Substitutions in a minibinder against a DUF1330 protein

The target was a DUF1330 domain-containing protein from a Chloroflexota bacterium.

Target sequence: MKSYVVIIDTEIRDADSLANMSNHVRDVVTRNHGEVLIRGGAITRSHGDADPPVRMTVVEFNSVEDANAVLEDPEVIELQQLRRQYATATMFIIDGV

Starting minibinder: SRLEELLERERAGTATPADRAEVIRLLRELRALPPSEYTVEDAEIVISLRRPMTEAPDVSEEDKRFVRELVARMLAAVLSQ

All structures and binding outcomes here were computed predictions, and none was measured experimentally.

The first mutant combined p.Arg11Glu, p.Val40Tyr, p.Arg50Ile and p.Arg51Ser. Arg11, on binder helix 1, had hydrogen-bonded to the target's His24 and Asn23 backbone. On helix 3, Val40 had rested against target Leu82, Gln85 and Tyr86, Arg50 had paired with target Glu78, and Arg51 had lain against target Arg31. Predicted affinity fell sharply, and the starting design remained the current lead. No reliable pose emerged. Losing three arginines near several acidic target residues may have hurt, but the four effects could not be separated.

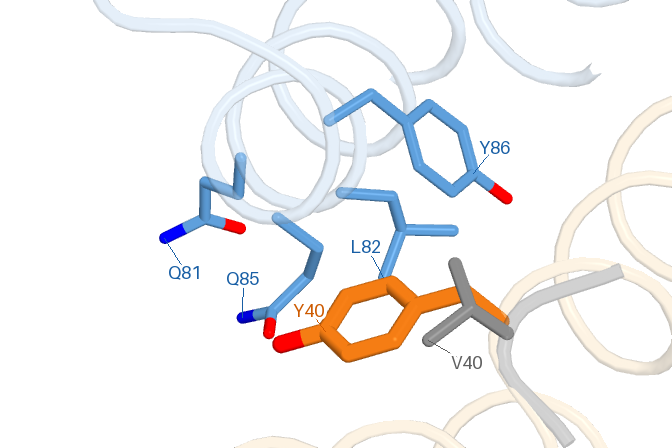
The p.Val40Tyr substitution overlaid on the earlier design's pose, with the old side chain gray, the new one orange, and target Gln81, Leu82, Gln85 and Tyr86 blue. Here and below, any dashes link polar atoms that lie close in one sampled model; some don't hold up in repeat predictions, and the text doesn't count them.

Next came p.Glu44Met, on helix 3. The glutamate had sat among target Met21, His24, Leu79 and Tyr86, hydrogen-bonding to the tyrosine. This mutant was predicted to bind better and became the current lead. Methionine kept the contacts with target Met21, His24 and Leu79 but not Tyr86, and binder Arg11 gained contact with target Asp27. A flexible, nonpolar side chain probably suited this largely hydrophobic patch better than a carboxylate, which is costly to take out of water.

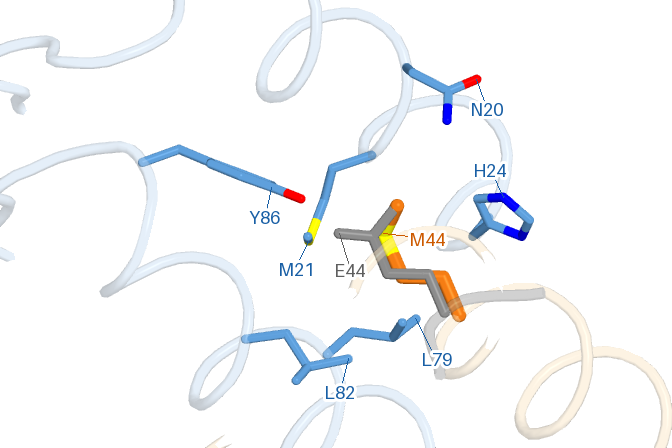
The p.Glu44Met substitution among target Met21, His24, Leu79 and Tyr86.

Another mutant carried p.Val40Thr, p.Arg50Lys, p.Pro52Tyr and p.Ala76Glu. Val40 had touched target Leu82 and Tyr86, and Arg50 had bridged to target Glu78, while Pro52 and Ala76 had no lasting target contacts. Predicted binding was essentially unchanged, so none was kept. Thr40 retained the packing and hydrogen-bonded to target Gln85, Lys50 preserved the salt bridge, and Tyr52 hydrogen-bonded to target Asp27. Binder Arg51 traded a salt bridge with target Asp73 for one with Asp27. The conservative replacements seemed tolerable in this combination, but the extra hydrogen bonds brought no net benefit.

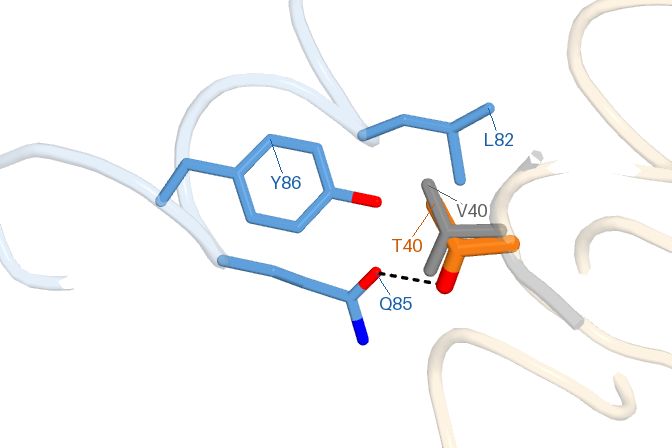
The p.Val40Thr substitution beside target Leu82, Gln85 and Tyr86.

The substitutions p.Leu7Glu, p.Val40Leu, p.Glu41His and p.Leu75Lys were tried together. Leu7 had grazed target His24, and Glu41 target Asn20 and Tyr86. Val40 had met target Leu82 and Tyr86, while Leu75, on binder helix 4, had leaned on target Glu78 and Leu82. Predicted binding was much weaker, and the set was dropped. The binder could not be placed with confidence. Turning two leucines into charged residues may have disrupted hydrophobic packing, although neither change was tested alone.

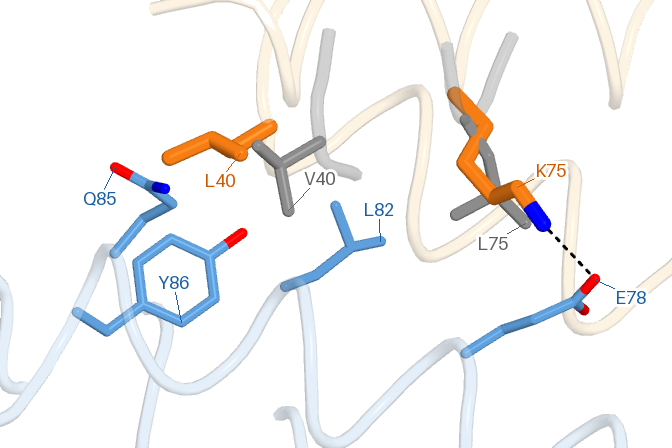
The p.Val40Leu and p.Leu75Lys substitutions with target Glu78, Leu82, Gln85 and Tyr86.

With p.Arg51Glu, one charge on helix 3 was reversed. The arginine had pressed against the similarly charged target Arg31 while forming salt bridges with target Asp73 and Glu75. Predicted affinity fell steeply, so arginine stayed. Glu51 paired with target Arg31, but it lost both earlier bridges and put a negative charge near target Glu75. The acidic pair apparently mattered more than the one repulsive neighbor.

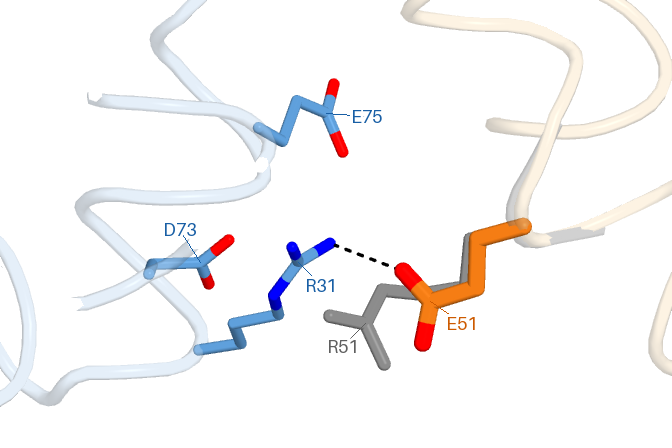
The p.Arg51Glu substitution near target Arg31, Asp73 and Glu75.

On helix 4, p.Leu75Phe enlarged a residue that had contacted target Glu78 and Leu82. It was predicted to weaken binding and was discarded. Phenylalanine kept both partners and also reached target Gln81, so the contacts did not explain the loss. The rigid ring may have fitted the space less comfortably.

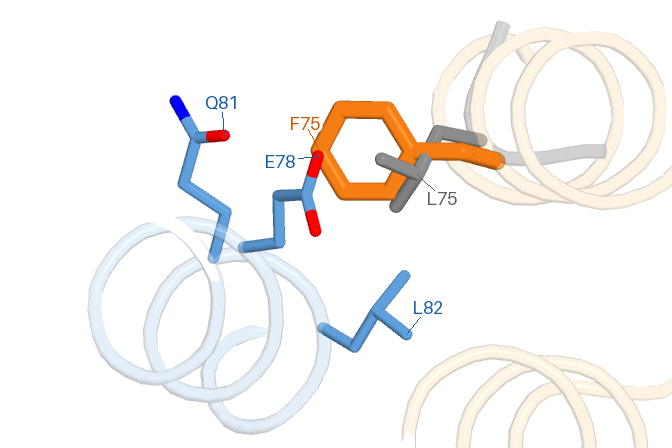
The p.Leu75Phe substitution against target Glu78, Gln81 and Leu82.

The substitution p.Glu41Asp shortened a helix 3 side chain that had only brushed target Asn20 and Tyr86. Predicted affinity held about level, and the current lead stood. Aspartate made the same marginal contacts with the same charge, which probably left the target little to distinguish.

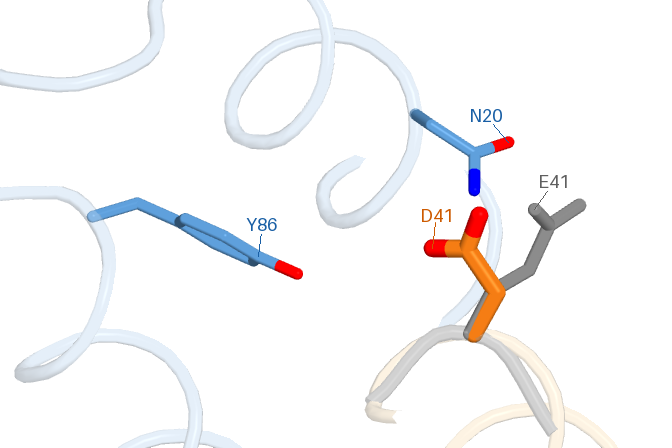
The p.Glu41Asp substitution with target Asn20 and Tyr86.

The next mutant joined p.Arg11Leu, p.Ala43Val, p.Arg51Thr and p.Val71Asn. Arg11 had bonded to the target's Asn23 backbone and Asp27, and Arg51 had bridged to target Asp73 and Glu75. Ala43 and Val71 had only skimmed target Leu82 and Glu78, respectively. The mutant was predicted to bind far worse and was set aside. Leu11 merely rested on target Asp27, Val43 met target Leu82, and Thr51 and Asn71 hydrogen-bonded to target Glu75 and Glu78, respectively. These contacts probably could not replace the salt bridges of two arginines.

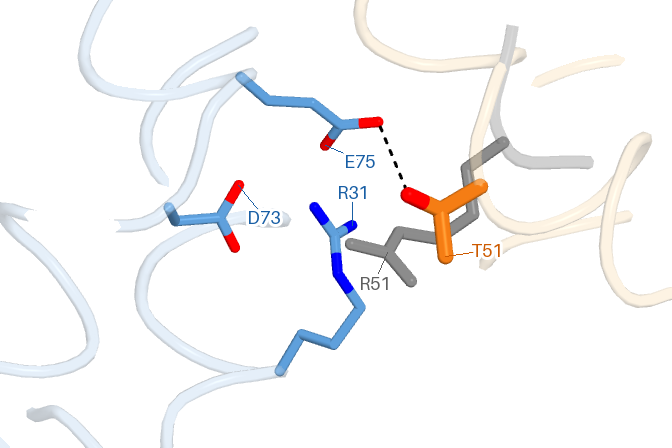
The p.Arg51Thr substitution beside target Arg31, Asp73 and Glu75.

Then p.Val40His was tried alone, replacing the valine that lay against target Leu82 and Tyr86. Predicted affinity rose markedly, making this the current lead. Histidine left target Leu82 but both packed against and hydrogen-bonded to Tyr86. Binder Leu79 also gained a backbone hydrogen bond to target Gln85. A compact ring with polar nitrogens plausibly matched the tyrosine, which offers both an aromatic face and a hydroxyl.

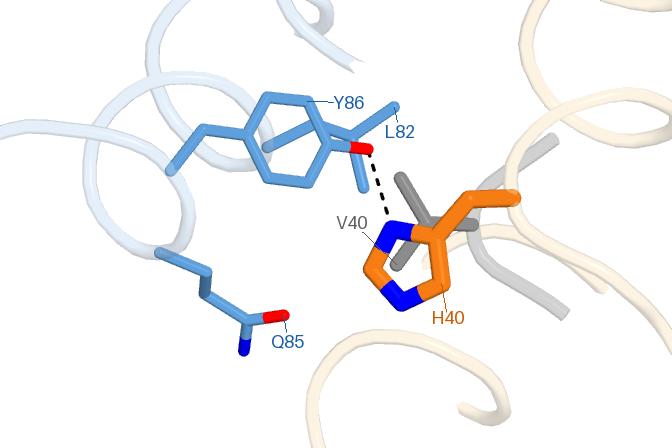
The p.Val40His substitution next to target Leu82, Gln85 and Tyr86.

A further mutant contained p.Arg11Trp, p.Glu41Asp, p.Leu75Ala and p.Val78Lys. Arg11 had bonded to target Asn23, His24 and Asp27, and Leu75 had covered target Glu78 and Leu82. Glu41 had lightly touched target Asn20, as had Val78 target Leu82 and Gln85. Predicted binding was far weaker, and nothing was carried forward. Trp11 lay against the arginine's three partners without the polar bonds, Ala75 lost steady contact, and binder Arg51 lost both salt bridges. Those losses likely outweighed new hydrogen bonds from Asp41 to target Asn20 and from the Lys78 backbone to target Gln85.

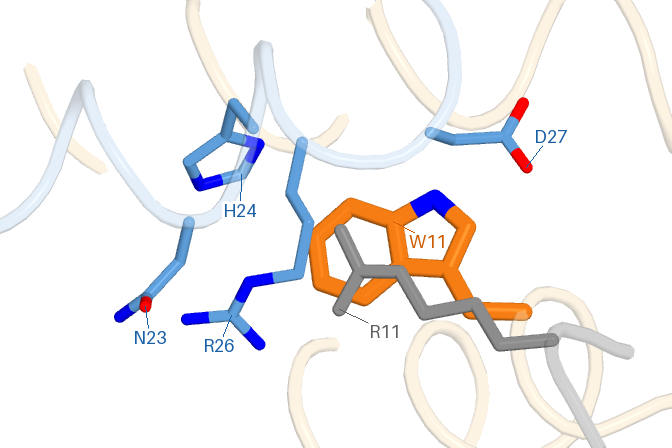
The p.Arg11Trp substitution with target Asn23, His24, Arg26 and Asp27.

The following set was p.Leu7Thr, p.Ile47Val, p.Ser48Gln and p.Leu79Gly. Leu7 had grazed target His24, to which Ser48 had hydrogen-bonded. Ile47 had sat on target Glu75 and Leu79, and the binder's own Leu79 had engaged target Gln81, Leu82 and Gln85. Together they were predicted to weaken binding greatly and were rejected. Gln48 still bonded to target His24, and Val47 touched target Glu78 and Leu79, but Gly79 scarcely reached the target. Binder Met44 lost target Leu79, and binder Arg51 lost its salt bridges. Trimming several hydrophobic side chains may have loosened the whole interface.

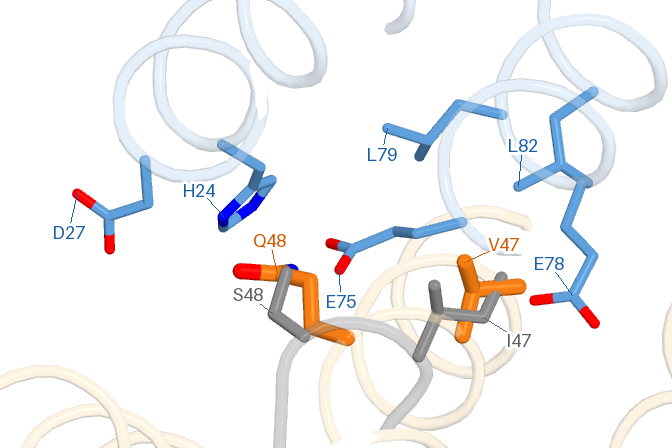
The p.Ile47Val and p.Ser48Gln substitutions among target His24, Glu75, Glu78 and Leu79.

Another combination was p.Glu10Ser, p.Glu41Asp, p.Ala43Leu and p.Ala76Pro. Glu41 had brushed target Asn20, and the other three had made no consistent target contact. Predicted binding was stronger, and all four entered the current lead. Leu43 settled against target Leu82, which binder Leu75 no longer touched, and Asp41 hydrogen-bonded to target Asn20. Ser10 and Pro76 had no steady target partners. The added hydrophobic reach of Leu43 was a plausible contributor, especially as p.Glu41Asp alone had been neutral earlier, but no mutant isolated it.

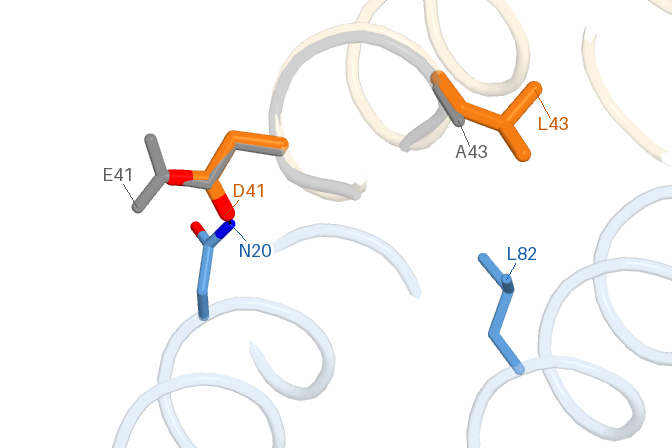
The p.Glu41Asp and p.Ala43Leu substitutions with target Asn20 and Leu82.

That design then received p.Asp41Glu, p.Met44Ser, p.Ile47Val and p.Leu79Thr. Asp41 had bonded to target Asn20, and Met44 had nestled among target Asn20, Met21, His24, Leu79 and Tyr86. Ile47 had contacted target Glu75 and Leu79, and binder Leu79 target Gln81, Leu82 and Gln85. Predicted affinity fell a long way, leaving the current lead in place. With no dependable pose, the cause was uncertain, though shrinking three nonpolar side chains probably removed much of the packing surface.

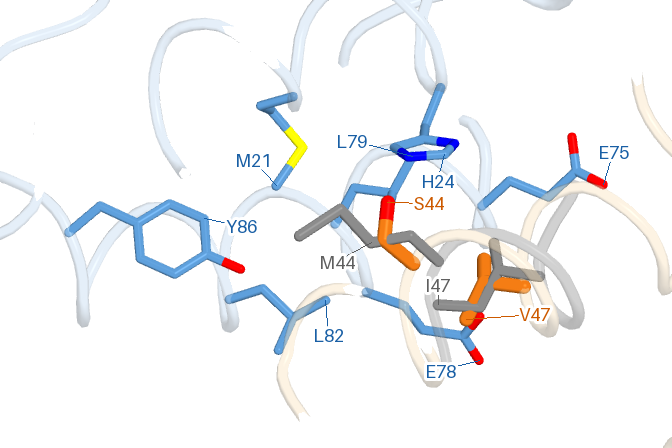
The p.Met44Ser and p.Ile47Val substitutions near target Met21, His24, Glu75, Leu79 and Tyr86.

The single substitution p.Ser48Ala removed a helix 3 hydroxyl that had hydrogen-bonded to target His24. This mutant was predicted to bind worse, so serine was retained. Alanine hardly reached the histidine, and the backbone of binder Met44 lost its own bond to it. The serine may have helped hold target His24 in position for both interactions.

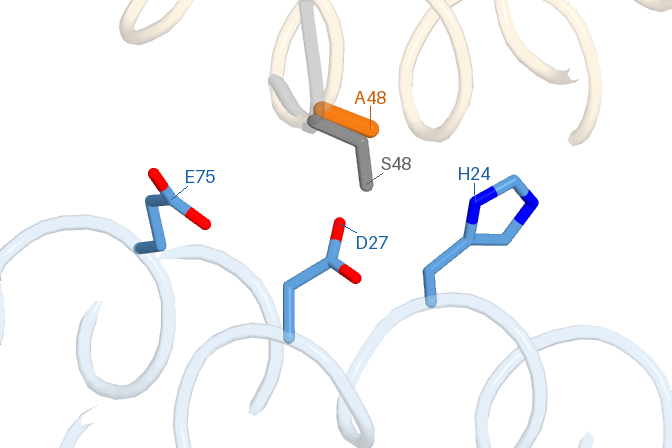
The p.Ser48Ala substitution beside target His24, Asp27 and Glu75.

With p.Leu43Phe, a ring replaced the helix 3 leucine lying on target Leu82. Predicted binding was much weaker, and leucine stayed. Phe43 still touched target Leu82, as binder His40 and Val78 now did, but binder Leu75 lost target Glu78. The extra bulk may have disturbed neighboring side chains, although the contacts did not explain so large a loss.

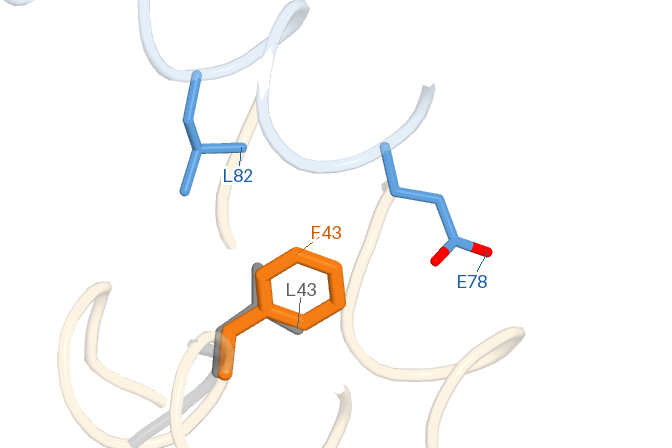
The p.Leu43Phe substitution with target Glu78 and Leu82.

The substitution p.Met44Glu restored the starting residue. Methionine had touched target Asn20, Met21, His24, Leu79 and Tyr86, with a backbone hydrogen bond to His24. Predicted affinity fell substantially, and the reversion was not kept. Glu44 contacted target His24, Leu79 and Leu82 and hydrogen-bonded to Tyr86, while binder His40 and Asp41 lost their bonds to target Tyr86 and Asn20, respectively. Besides placing a charge in a hydrophobic patch, glutamate may have competed with His40 for the tyrosine.

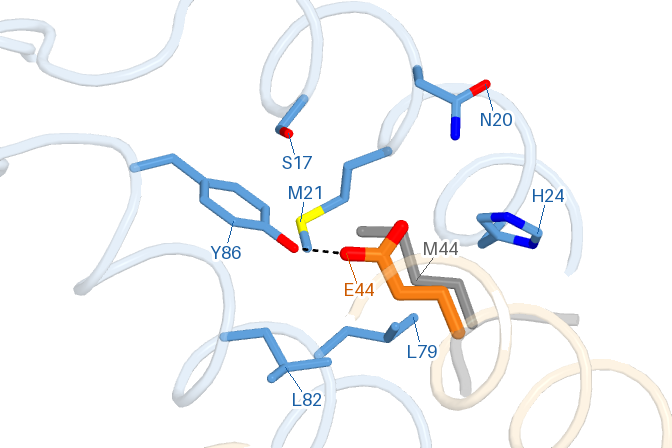
The p.Met44Glu substitution among target Asn20, Met21, His24, Leu79, Leu82 and Tyr86.

One mutant brought together p.Met44Thr, p.Ser48Gln, p.Arg50Lys and p.Leu79Lys. Met44 had occupied that same patch, Ser48 had bonded to target His24, Arg50 had paired with target Glu78, and binder Leu79 had engaged target Gln81, Leu82 and Gln85. It was predicted to bind far worse and was dropped. Thr44 reached only target Met21, and Lys79 only target Gln85. Lys50 kept the salt bridge, Gln48 bonded to the target's His24 backbone, and binder Arg51 lost target Glu75. Reduced hydrophobic packing at binder positions 44 and 79 was a likely cause, though not an isolated one.

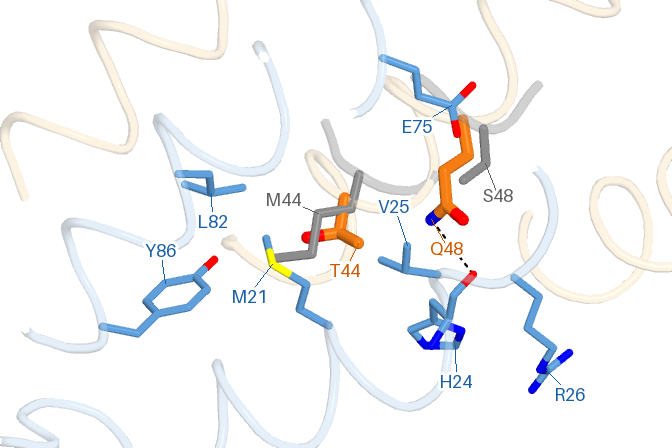
The p.Met44Thr and p.Ser48Gln substitutions with target Met21, His24, Val25 and Glu75.

The best design overall carried p.Glu10Ser, p.Val40His, p.Glu41Asp, p.Ala43Leu, p.Glu44Met and p.Ala76Pro. It was predicted to bind far better than the starting minibinder, with a confidently modelled interface.

Final sequence: SRLEELLERSRAGTATPADRAEVIRLLRELRALPPSEYTHDDLMIVISLRRPMTEAPDVSEEDKRFVRELVARMLPAVLSQ

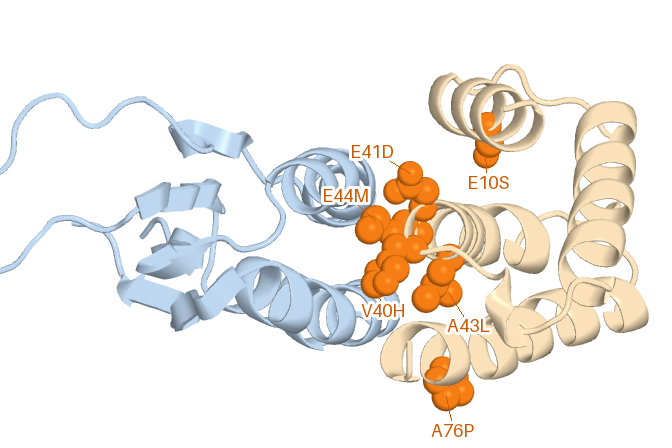
The final complex, with the target pale blue, the binder pale orange, and side chains that differ from the start as orange spheres.

The predictions favored an interface carried by binder helix 3, with support from helices 1 and 4. Single substitutions gave the clearest preferences in the binder: histidine at 40 against target Tyr86, flexible nonpolar methionine at 44 among target Met21, His24 and Leu79, a serine hydroxyl at 48 for target His24, and positively charged arginine at 51 for target Asp73 and Glu75. Leucine was preferred to phenylalanine at both 43 and 75.

Less directly, the combined mutants supported keeping binder Arg11 near target Asn23, His24 and Asp27, a positive residue at 50 opposite target Glu78, and full-sized aliphatic side chains at binder positions 47 and 79. The predictions disfavored glutamate at 44 or 51, and combinations that removed several arginines or shrank several hydrophobic side chains. Extra contacts alone did not ensure stronger predicted binding, particularly when existing salt bridges or packing were lost along the way.